# An antibody Fv against a charged helical face of a DUF1992 protein

The surface covered by this antibody Fv was mostly helical, with acidic and basic side chains lying close together. It belongs to a DUF1992 domain-containing protein from an Acidimicrobiia bacterium. Every structure and outcome here was predicted computationally, and none was tested at the bench.

Target sequence: MPRPSDDFIEKAITDAIDAGEFSGLPGEGEPIAGLGDSYDPAWWAKSKIQKERAHDREMAVREDLPGLLRRAFAADTEGEAATRFSAINATLAAAAIPRLDEEALLDKWRRAQRP

Starting Fv: VH: QVQLVQSGAEVKKPGSSVKVSCKASGGTLSSLNFGWVRQAPGQGLEWVGSVSPTRGTANYARKFQGRVTITADKSSNIAYMELTSLRFEDTAVYYCARANFRHGLIKGEIEGIDIDVWGQGTTVTVSS VL: QSALTQPPSASGSPGQSVTISCTGTYNDIGGGKDVSWYQQHAGKVPKLMIFEKGRRSSGVPDRFSGSKSGNTASLTVSGLQAEDEADYYCSSWDNSLNALVFGGGTKLTVL

A model of the two together, with the target as the first chain:
């Protein structure tokens, strides 16, 4: 039989993920091949490949995120929970995903410890 | 608590198709990656594939490529697995599952999948 | 055969320890992929016991532990209890099959 704190934790995870989906960044301005002297015909292909790899990395991290959050909420102590939430944000930053509010998550972890 | 409730048992003829549904409650598609695992009578577990509704992609075990389609409907919180060209060997209990993925940092390859929530299973019997 | 190899059965008396092996190849366990362990009582759905690098799933007693070395993972159940009688499956990801592969299962009997 699931406990009330389990439902609270799953909602906290869902809300955190949904908040991250709201972050819509405009496309960055990429250099445009200009003059013939500096023109590299492969530059556009290289730039496109790098954007596709960045997108694939972002999607992999977003696929991992629910499990990462579940493990962090399963921490036995506040110090462990804080460390795990910080590590999640480091992973998000490496994939250029906006960070989660660690204090809000830690507050939710504290609340999940009460019956 | 996330619960996965599957559609009812099916009896099918060889050569036909089956579509099994899995409704998630206690969570939303944004927090779920759906996996499908089957278990033939008296046998072990076998991975069929998965769908990530937030990525919009499905992953199929090589054995089932070409015969299986796994989808999810965000609006209804339901995932589906359709298996076509059914054979007697496809007789099994089909489990819907919550799959937790872990990817490697360097190549972005899957390094692990664990399944922490299981549906009740859908018995599919292929019989003439 | 590319599945993970487990002994078909294992047994022990209450209070003893039992270790169940799971042997793969360089495509899965030997390639550094995670190993998970599932418990399935007769007529029930599987339950995740151990995952990643030996982490216990929530609510799993600390008498269950997992380890791996090379191509082989092990599940150890110490302080064996009657309720531990079940089928146990290991799993690991295999890139070449594009699938989560499972062992054939081990039926653990408590004597």
């Amino acid at each position: 039989m699931p406990r009330p704190s389990d439902d609270f934790i799953e909602k906290a995870i869902t809300d955190a993920i949904d908040a991250g989906e709201f972050s819509g960044l405009p496309g960055e301005g990429e250099p445009i091949a200009g003059l013939g002297d500096s023109y590299d015909p492969a530059w556009w292909a290289k730039s496109k490949i790098q954007k596709e790899r960045a997108h694939d990395r972002e999607m992999a991290v977003r696929e991992d995120l629910p499990g990462l959050l579940r493990r962090a909420f399963a921490a036995d102590t506040e110090g462990e929970a804080a460390t795990r939430f910080s590590a999640i944000n480091a992973t998000l930053a490496a994939a250029a995903i906006p960070r989660l509010d660690e204090e809000a998550l830690l507050d939710k972890w504290r609340r999940a410890q009460r019956p | 608590q996330v619960q996965l409730v599957q559609s009812g048992a099916e009896v099918k003829k060889p050569g036909s198709s089956v579509k099994v549904s899995c409704k998630a409650s206690g969570g939303t598609l944004s927090s779920l990656n759906f996996g499908w695992v089957r278990q033939a009578p008296g046998q072990g577990l076998e991975w069929v594939g998965s769908v990530s509704p937030t990525r919009g992609t499905a992953n199929y075990a090589r054995k089932f490529q070409g015969r299986v389609t796994i989808t999810a409907d965000k609006s209804s919180n339901i995932a589906y697995m359709e298996l076509t060209s059914l054979r007697f060997e496809d007789t099994a209990v089909y489990y819907c599952a919550r799959a937790n993925f872990r990817h490697g940092l360097i190549k972005g390859e899957i390094e692990g999948i664990d399944i922490d929530v299981w549906g009740q299973g859908t018995t599919v019997t292929v019989s003439s | 055969q590319s599945a993970l190899t487990q002994p078909p059965s294992a047994s022990g008396s209450p209070g003893q320890s039992v270790t169940i092996s799971c042997t793969g190849t360089y495509n899965d366990i030997g390639g550094g992929k995670d190993v998970s362990w599932y418990q399935q009582h007769a007529g029930k759905v599987p339950k995740l016991m151990i995952f990643e690098k030996g982490r216990r799933s929530s609510g799993v007693p600390d008498r269950f532990s997992g380890s791996k070395s090379g191509n082989t993972a092990s599940l150890t159940v110490s302080g064996l209890q009657a309720e531990d009688e079940a089928d146990y499956y290991c799993s690991s990801w295999d890139n070449s099959l594009n699938a989560l592969v499972f062992g054939g299962g081990t039926k653990l009997t408590v004597l």

H: and L: mark the binder's heavy and light chains, and target residues have no prefix. Numbering is sequential along each chain. Each design was built on the best one so far, the baseline, and compared with it.

## 1. H:R98Y and H:D114W

H:R98Y with H:D114W, both in CDR-H3, was predicted to impair binding severely. H:R98 had formed a salt bridge with E10 while lying against the like-charged R70, and H:D114 had paired with R71. The variant could not be placed reliably, plausibly because neutral aromatics could replace neither salt bridge.

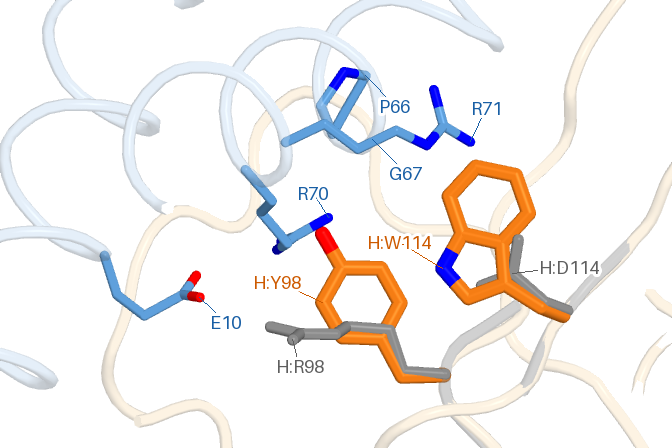
H:R98Y and H:D114W overlaid on the baseline pose near E10, R70 and R71, with old side chains gray, new ones orange and target residues blue. Dashes in these pictures mark polar contacts in a single prediction; the text follows the consensus of the predictions, so the two can differ.

## 2. H:H103V and H:L105Y

The CDR-H3 pair H:H103V and H:L105Y underperformed badly in silico. H:H103 had rested against A60, E63 and D64, hydrogen bonding to D64 through side chain and backbone, whereas H:L105 only grazed R57. No dependable pose emerged. The histidine had more to lose, but the two effects were not separated.

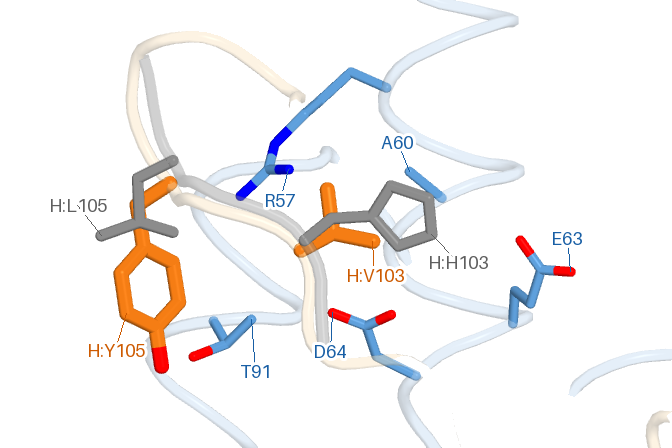
H:H103V and H:L105Y superposed on the baseline pose beside R57, A60, E63 and D64.

## 3. H:F101V

With H:F101V alone, predicted affinity was lower. This CDR-H3 phenylalanine had leaned on E63, which a short, branched valine might not reach. The new pose was too uncertain to confirm that.

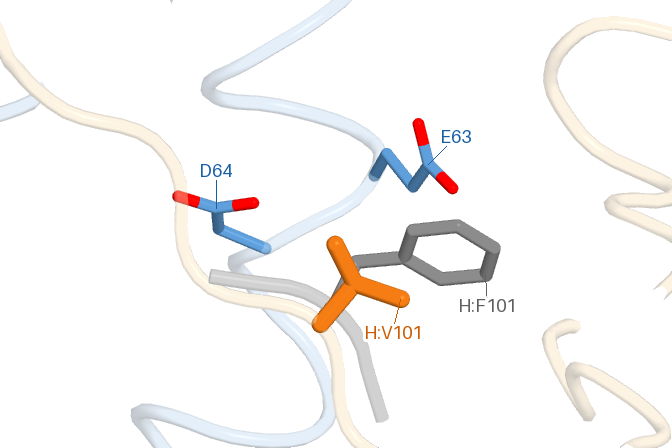
H:F101V beside E63 and D64.

## 4. H:N100D and H:H103R

Combining H:N100D and H:H103R made the Fv far less likely to bind, by the model. In CDR-H3, H:N100 had sat against G67 and hydrogen bonded to R70, while H:H103 held D64. Both new charges looked complementary to those partners, yet the model found no convincing pose, and the contacts did not explain why.

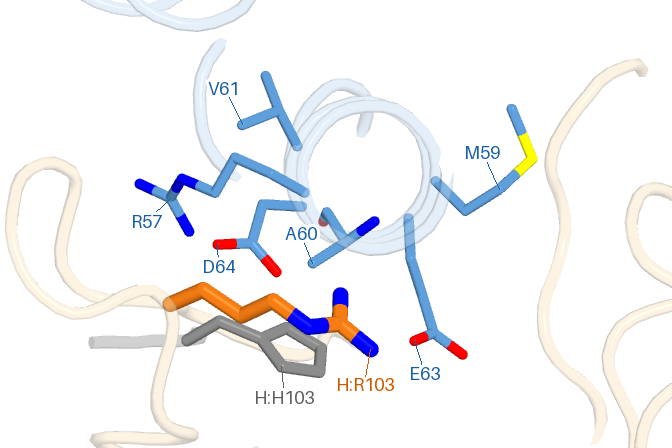
H:H103R laid onto the baseline pose near A60, E63 and D64.

## 5. H:H103N and H:D116L

Predicted affinity fell steeply with H:H103N and H:D116L. H:D116, late in CDR-H3, had only brushed R70. Asparagine can hydrogen bond but may not reproduce the histidine ring's fit against A60, E63 and D64. With two changes and no trustworthy pose, the cause remained open.

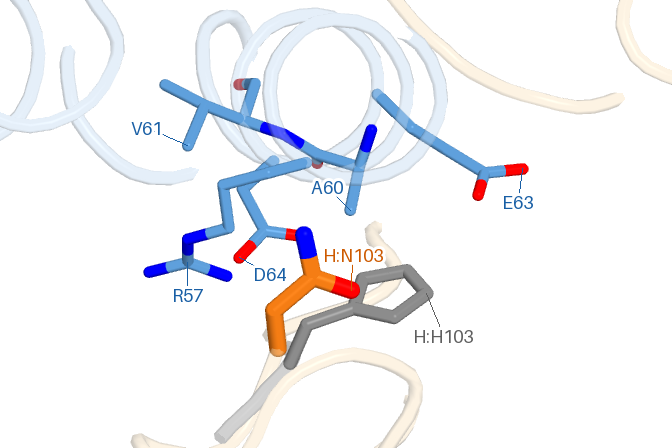
H:H103N overlaid on the baseline pose among A60, E63 and D64.

## 6. H:F101R

H:F101R underperformed by a wide margin in silico. Arginine might have been expected to pair with E63, where the ring had packed, but no well-defined complex resulted. Taken with the valine, this suggested that the starting loop depended on the ring's shape or bulk.

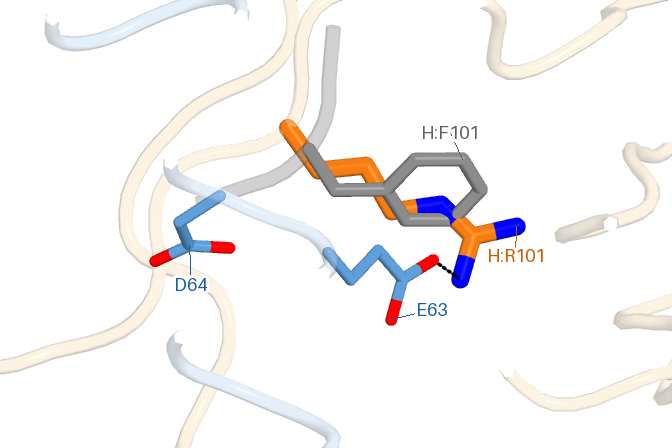
H:F101R next to E63 and D64.

## 7. H:H103E

On its own, H:H103E was predicted to weaken binding greatly. The pose was unresolved, though a carboxylate would probably be repelled by E63 and D64. Since designs with neutral or basic replacements had also suffered, loss of the histidine's packing and hydrogen-bond geometry was the broader inference.

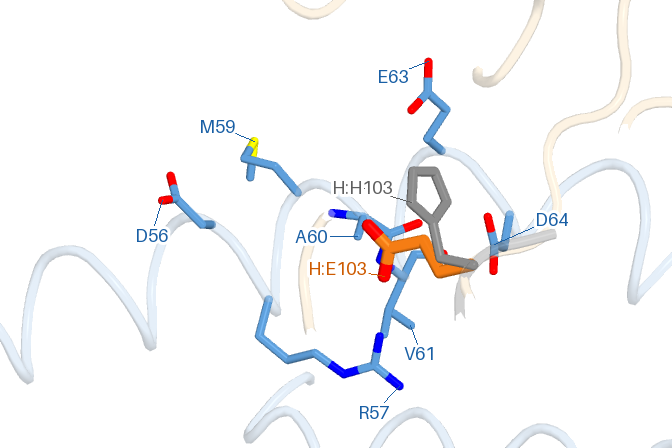
H:H103E superposed on the baseline pose near D56, A60, E63 and D64.

## 8. H:H103P and H:L105P

The Fv carrying H:H103P and H:L105P was much less likely to bind, by the model, and had no reliable placement. Proline lacks both a polar side chain and a backbone NH, so the hydrogen bonds to D64 were probably compromised. Two prolines could also have reshaped CDR-H3.

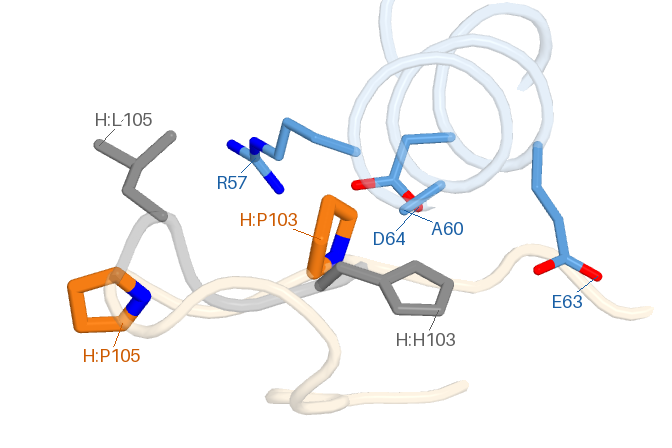
H:H103P and H:L105P laid onto the baseline pose by R57, A60, E63 and D64.

## 9. H:S31K

H:S31K, in CDR-H1, gave far lower predicted affinity. The serine had nestled against T14 and hydrogen bonded to it, while its backbone bonded to R70. Lysine may have been too long for that spot and too positive beside R70, though no firm pose was available to check.

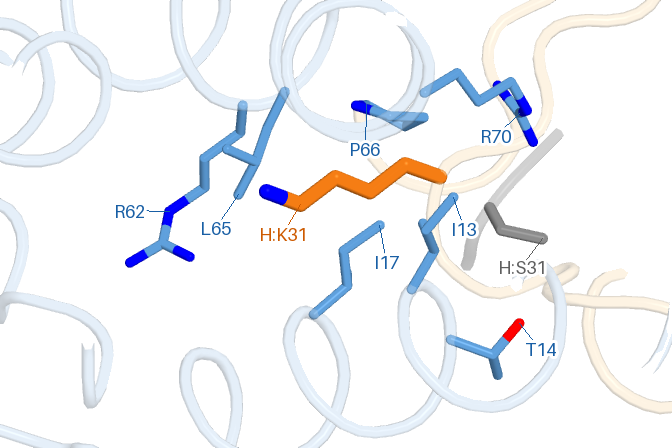
H:S31K overlaid on the baseline pose near T14, I17, P66 and R70.

## 10. H:S52R and H:T54Y

In CDR-H2, H:S52R with H:T54Y was predicted to impair binding heavily. H:S52 had touched E63, and H:T54 had no lasting contact. The model could not settle on a pose, perhaps because two large side chains crowded the loop's approach.

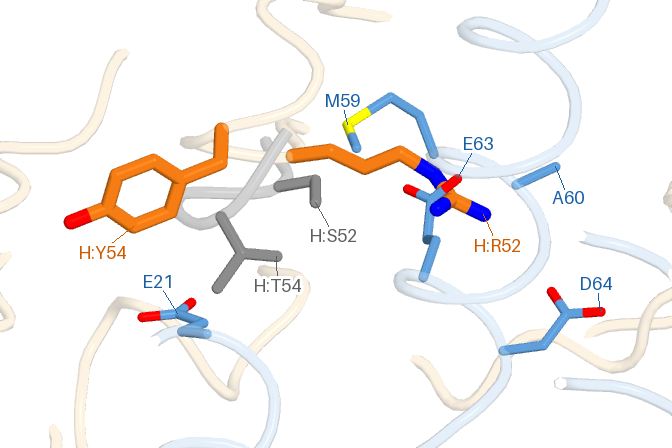
H:S52R and H:T54Y superposed on the baseline pose beside E21, M59 and E63.

## 11. H:T54L and H:N100D

H:T54L with H:N100D outperformed the starting Fv in silico and became the baseline. Leucine reached I17 and P66, giving CDR-H2 a hydrophobic contact that threonine had lacked. H:D100 stayed against G67 and turned the hydrogen bond with R70 into a salt bridge. Elsewhere, H:S31 lost its backbone bond to R70, and H:R102 came near the like-charged R71.

Either change could have supplied the gain. H:N100D had also been in design 4, so its partner change evidently mattered.

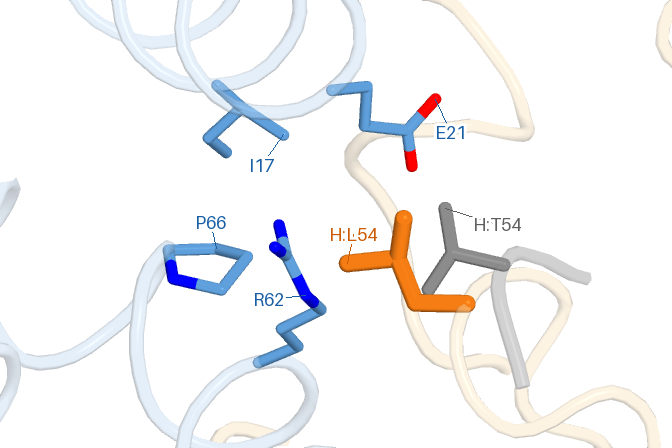
H:T54L with I17, E21, R62 and P66.

## 12. H:H103R and L:R55Y

Predicted affinity dropped with H:H103R and the CDR-L2 change L:R55Y, so neither was kept. H:R103 made a salt bridge with D64 but gave up the histidine's hydrogen bonds and its E63 contact. L:Y55 lay against R84 instead of R71, removing a like-charge pairing with R84.

The pose shifted, adding contacts that included a salt bridge from L:R56 to D76, while H:V2 left E10 and both H:N33 and H:F101 lost interactions with E63. The losses apparently outweighed the better charge matching.

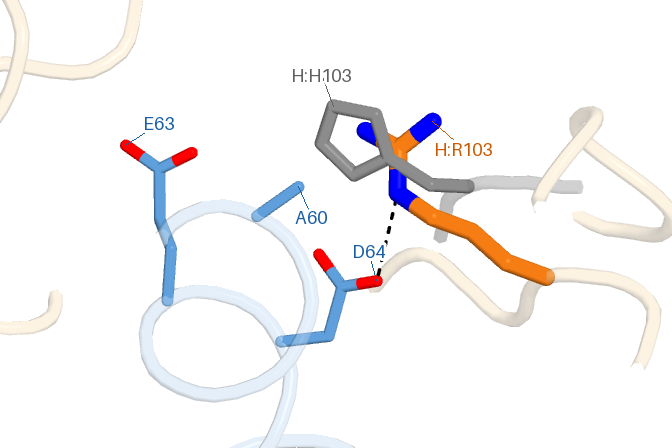
H:H103R beside A60, E63 and D64.

## 13. H:R102F and H:L105E

The CDR-H3 changes H:R102F and H:L105E were predicted to improve binding, and both were carried forward. Phenylalanine removed a positive charge near R71 and settled over G67, L68 and R71. A helical glycine leaves room for a ring, and its neighbors here offered aliphatic surface. H:E105 made no persistent contact, where leucine had skimmed T91.

New salt bridges joined L:D34 to R71 and L:E52 to R84, and H:L54 reached R62. In exchange, E63 lost its backbone hydrogen bond with H:N33 and its packing with H:F101, and H:H103 left A60.

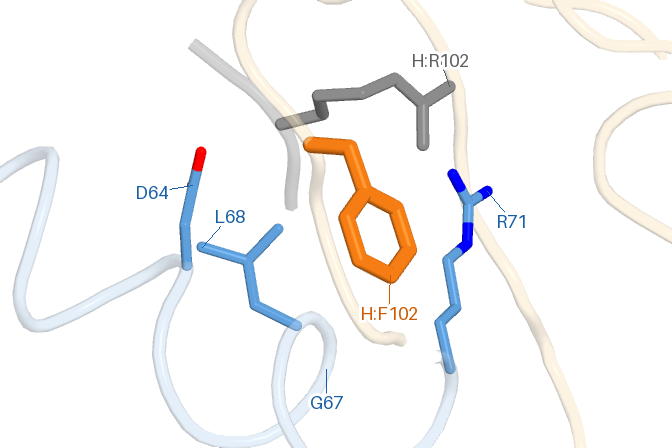
H:R102F with D64, G67, L68 and R71.

## 14. H:F102S

H:F102S left the Fv far less likely to bind, by the model. Serine scarcely reached D64 and R71, and the ring's packing was gone. L:D34 also lost R71, and L:R55 lost A74 and its salt bridge to D76. This single change suggested that the phenylalanine both covered its own patch and helped seat the light chain.

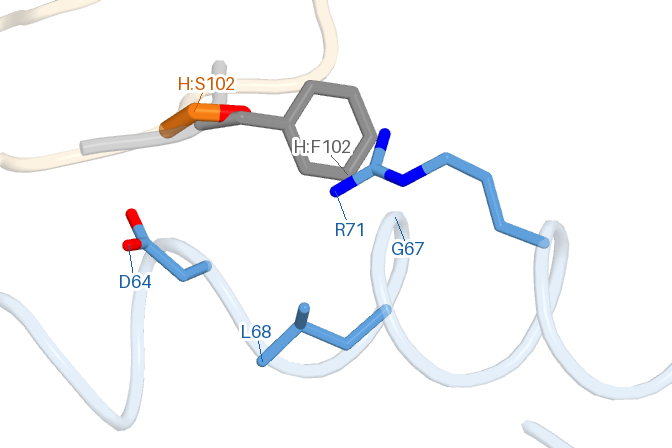
H:F102S with D64, G67, L68 and R71.

## 15. H:N33R

H:N33R raised predicted affinity and joined the baseline. The CDR-H1 asparagine had by now merely rested against E63, whereas the longer, positive arginine formed salt bridges with both E63 and D64. That apparently more than repaid the loss of H:H103's packing and backbone hydrogen bond to D64.

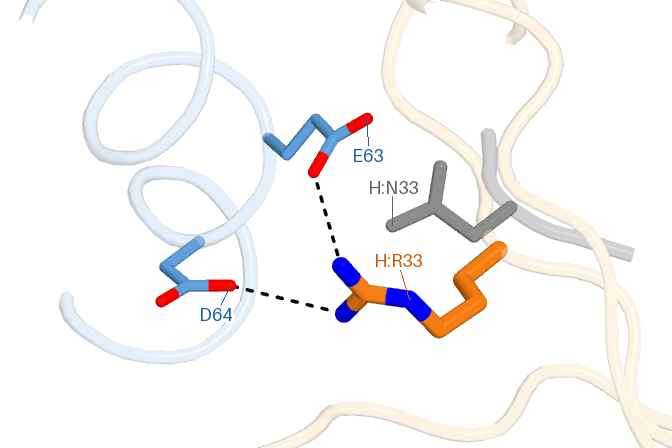
H:N33R beside E63 and D64.

## 16. H:S31G and H:L54R

Together, H:S31G and H:L54R greatly underperformed the baseline in silico. H:S31 had been lying against P66, which glycine hardly touched. H:L54 had spanned M59, R62 and E63, but arginine kept only the like-charged R62, and H:Q1 also came away from P2. Thinner packing was the likely cause, though neither change was tested alone.

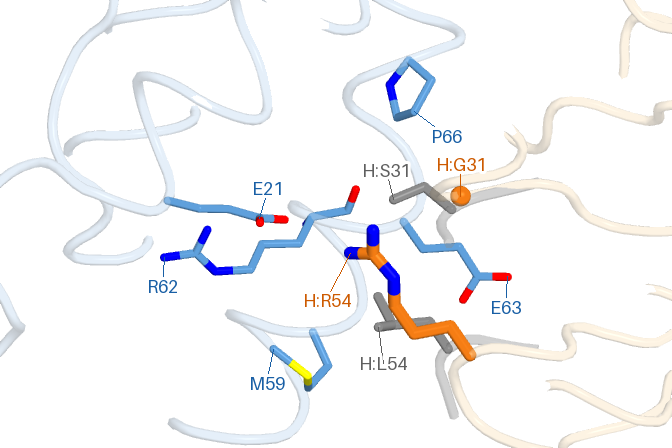
H:S31G and H:L54R among M59, R62, E63 and P66.

## 17. H:R55H and H:F101L

H:R55H with H:F101L was predicted to impair binding sharply. In CDR-H2, H:R55 had stretched along M59, A60 and E63 and formed a salt bridge with E63, which a shorter, mostly neutral histidine would struggle to do. H:F101 had only a glancing contact with D64 by then, but may still have supported its loop. No credible pose emerged to distinguish these explanations.

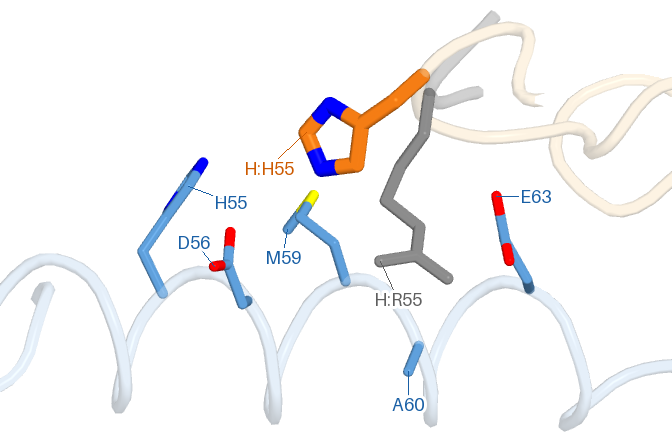
H:R55H laid onto the baseline pose near D56, M59, A60 and E63.

## The resulting Fv

Design 15 was the best overall, with far higher predicted affinity than the start. It carried H:N33R, H:T54L, H:N100D, H:R102F and H:L105E, and its light chain was unchanged.

Final Fv: VH: QVQLVQSGAEVKKPGSSVKVSCKASGGTLSSLRFGWVRQAPGQGLEWVGSVSPLRGTANYARKFQGRVTITADKSSNIAYMELTSLRFEDTAVYYCARADFFHGEIKGEIEGIDIDVWGQGTTVTVSS VL: QSALTQPPSASGSPGQSVTISCTGTYNDIGGGKDVSWYQQHAGKVPKLMIFEKGRRSSGVPDRFSGSKSGNTASLTVSGLQAEDEADYYCSSWDNSLNALVFGGGTKLTVL

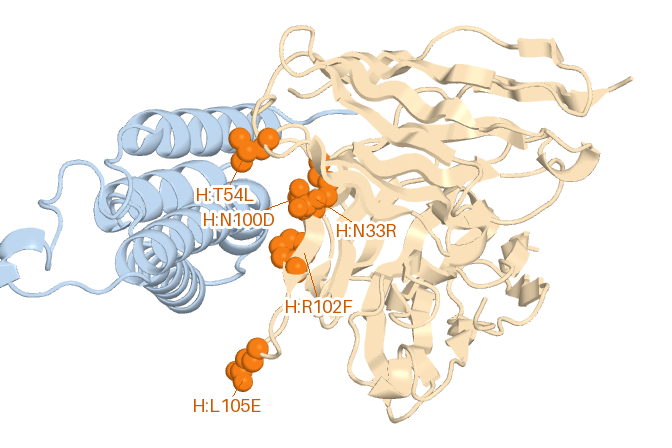
The whole final complex, with the target pale blue, the binder pale orange and side chains that differ from the start as orange spheres.

## What this target wants

The predictions favored a binder that followed the changing chemistry of the helix from M59 to R71. At the acidic end, E63 and D64 took arginines from H:33 and H:55, with hydrogen bonds from H:S52 and H:H103. At the basic end, carboxylates were preferred: H:D100 for R70, and H:D114, L:D34 and L:E52 for R71. Between them, an aromatic ring at H:102 covered G67 and L68, while leucine at H:54 packed along M59, R62 and E63. Salt bridges from H:R98 to E10 and from L:R55 to D76 and E80 held the edges. Single changes gave the clearest support to H:R33, H:F102 and, in the starting Fv, H:H103.

The model disfavored replacing H:H103 or H:F101, shrinking H:F102 to serine, and putting lysine in place of the small H:S31. Designs that removed established salt bridges also fared poorly. An opposite charge nearby was not enough to justify a change: around the same acidic pair, arginine was predicted to help at H:33, yet every design placing it at H:52, H:101 or H:103 underperformed.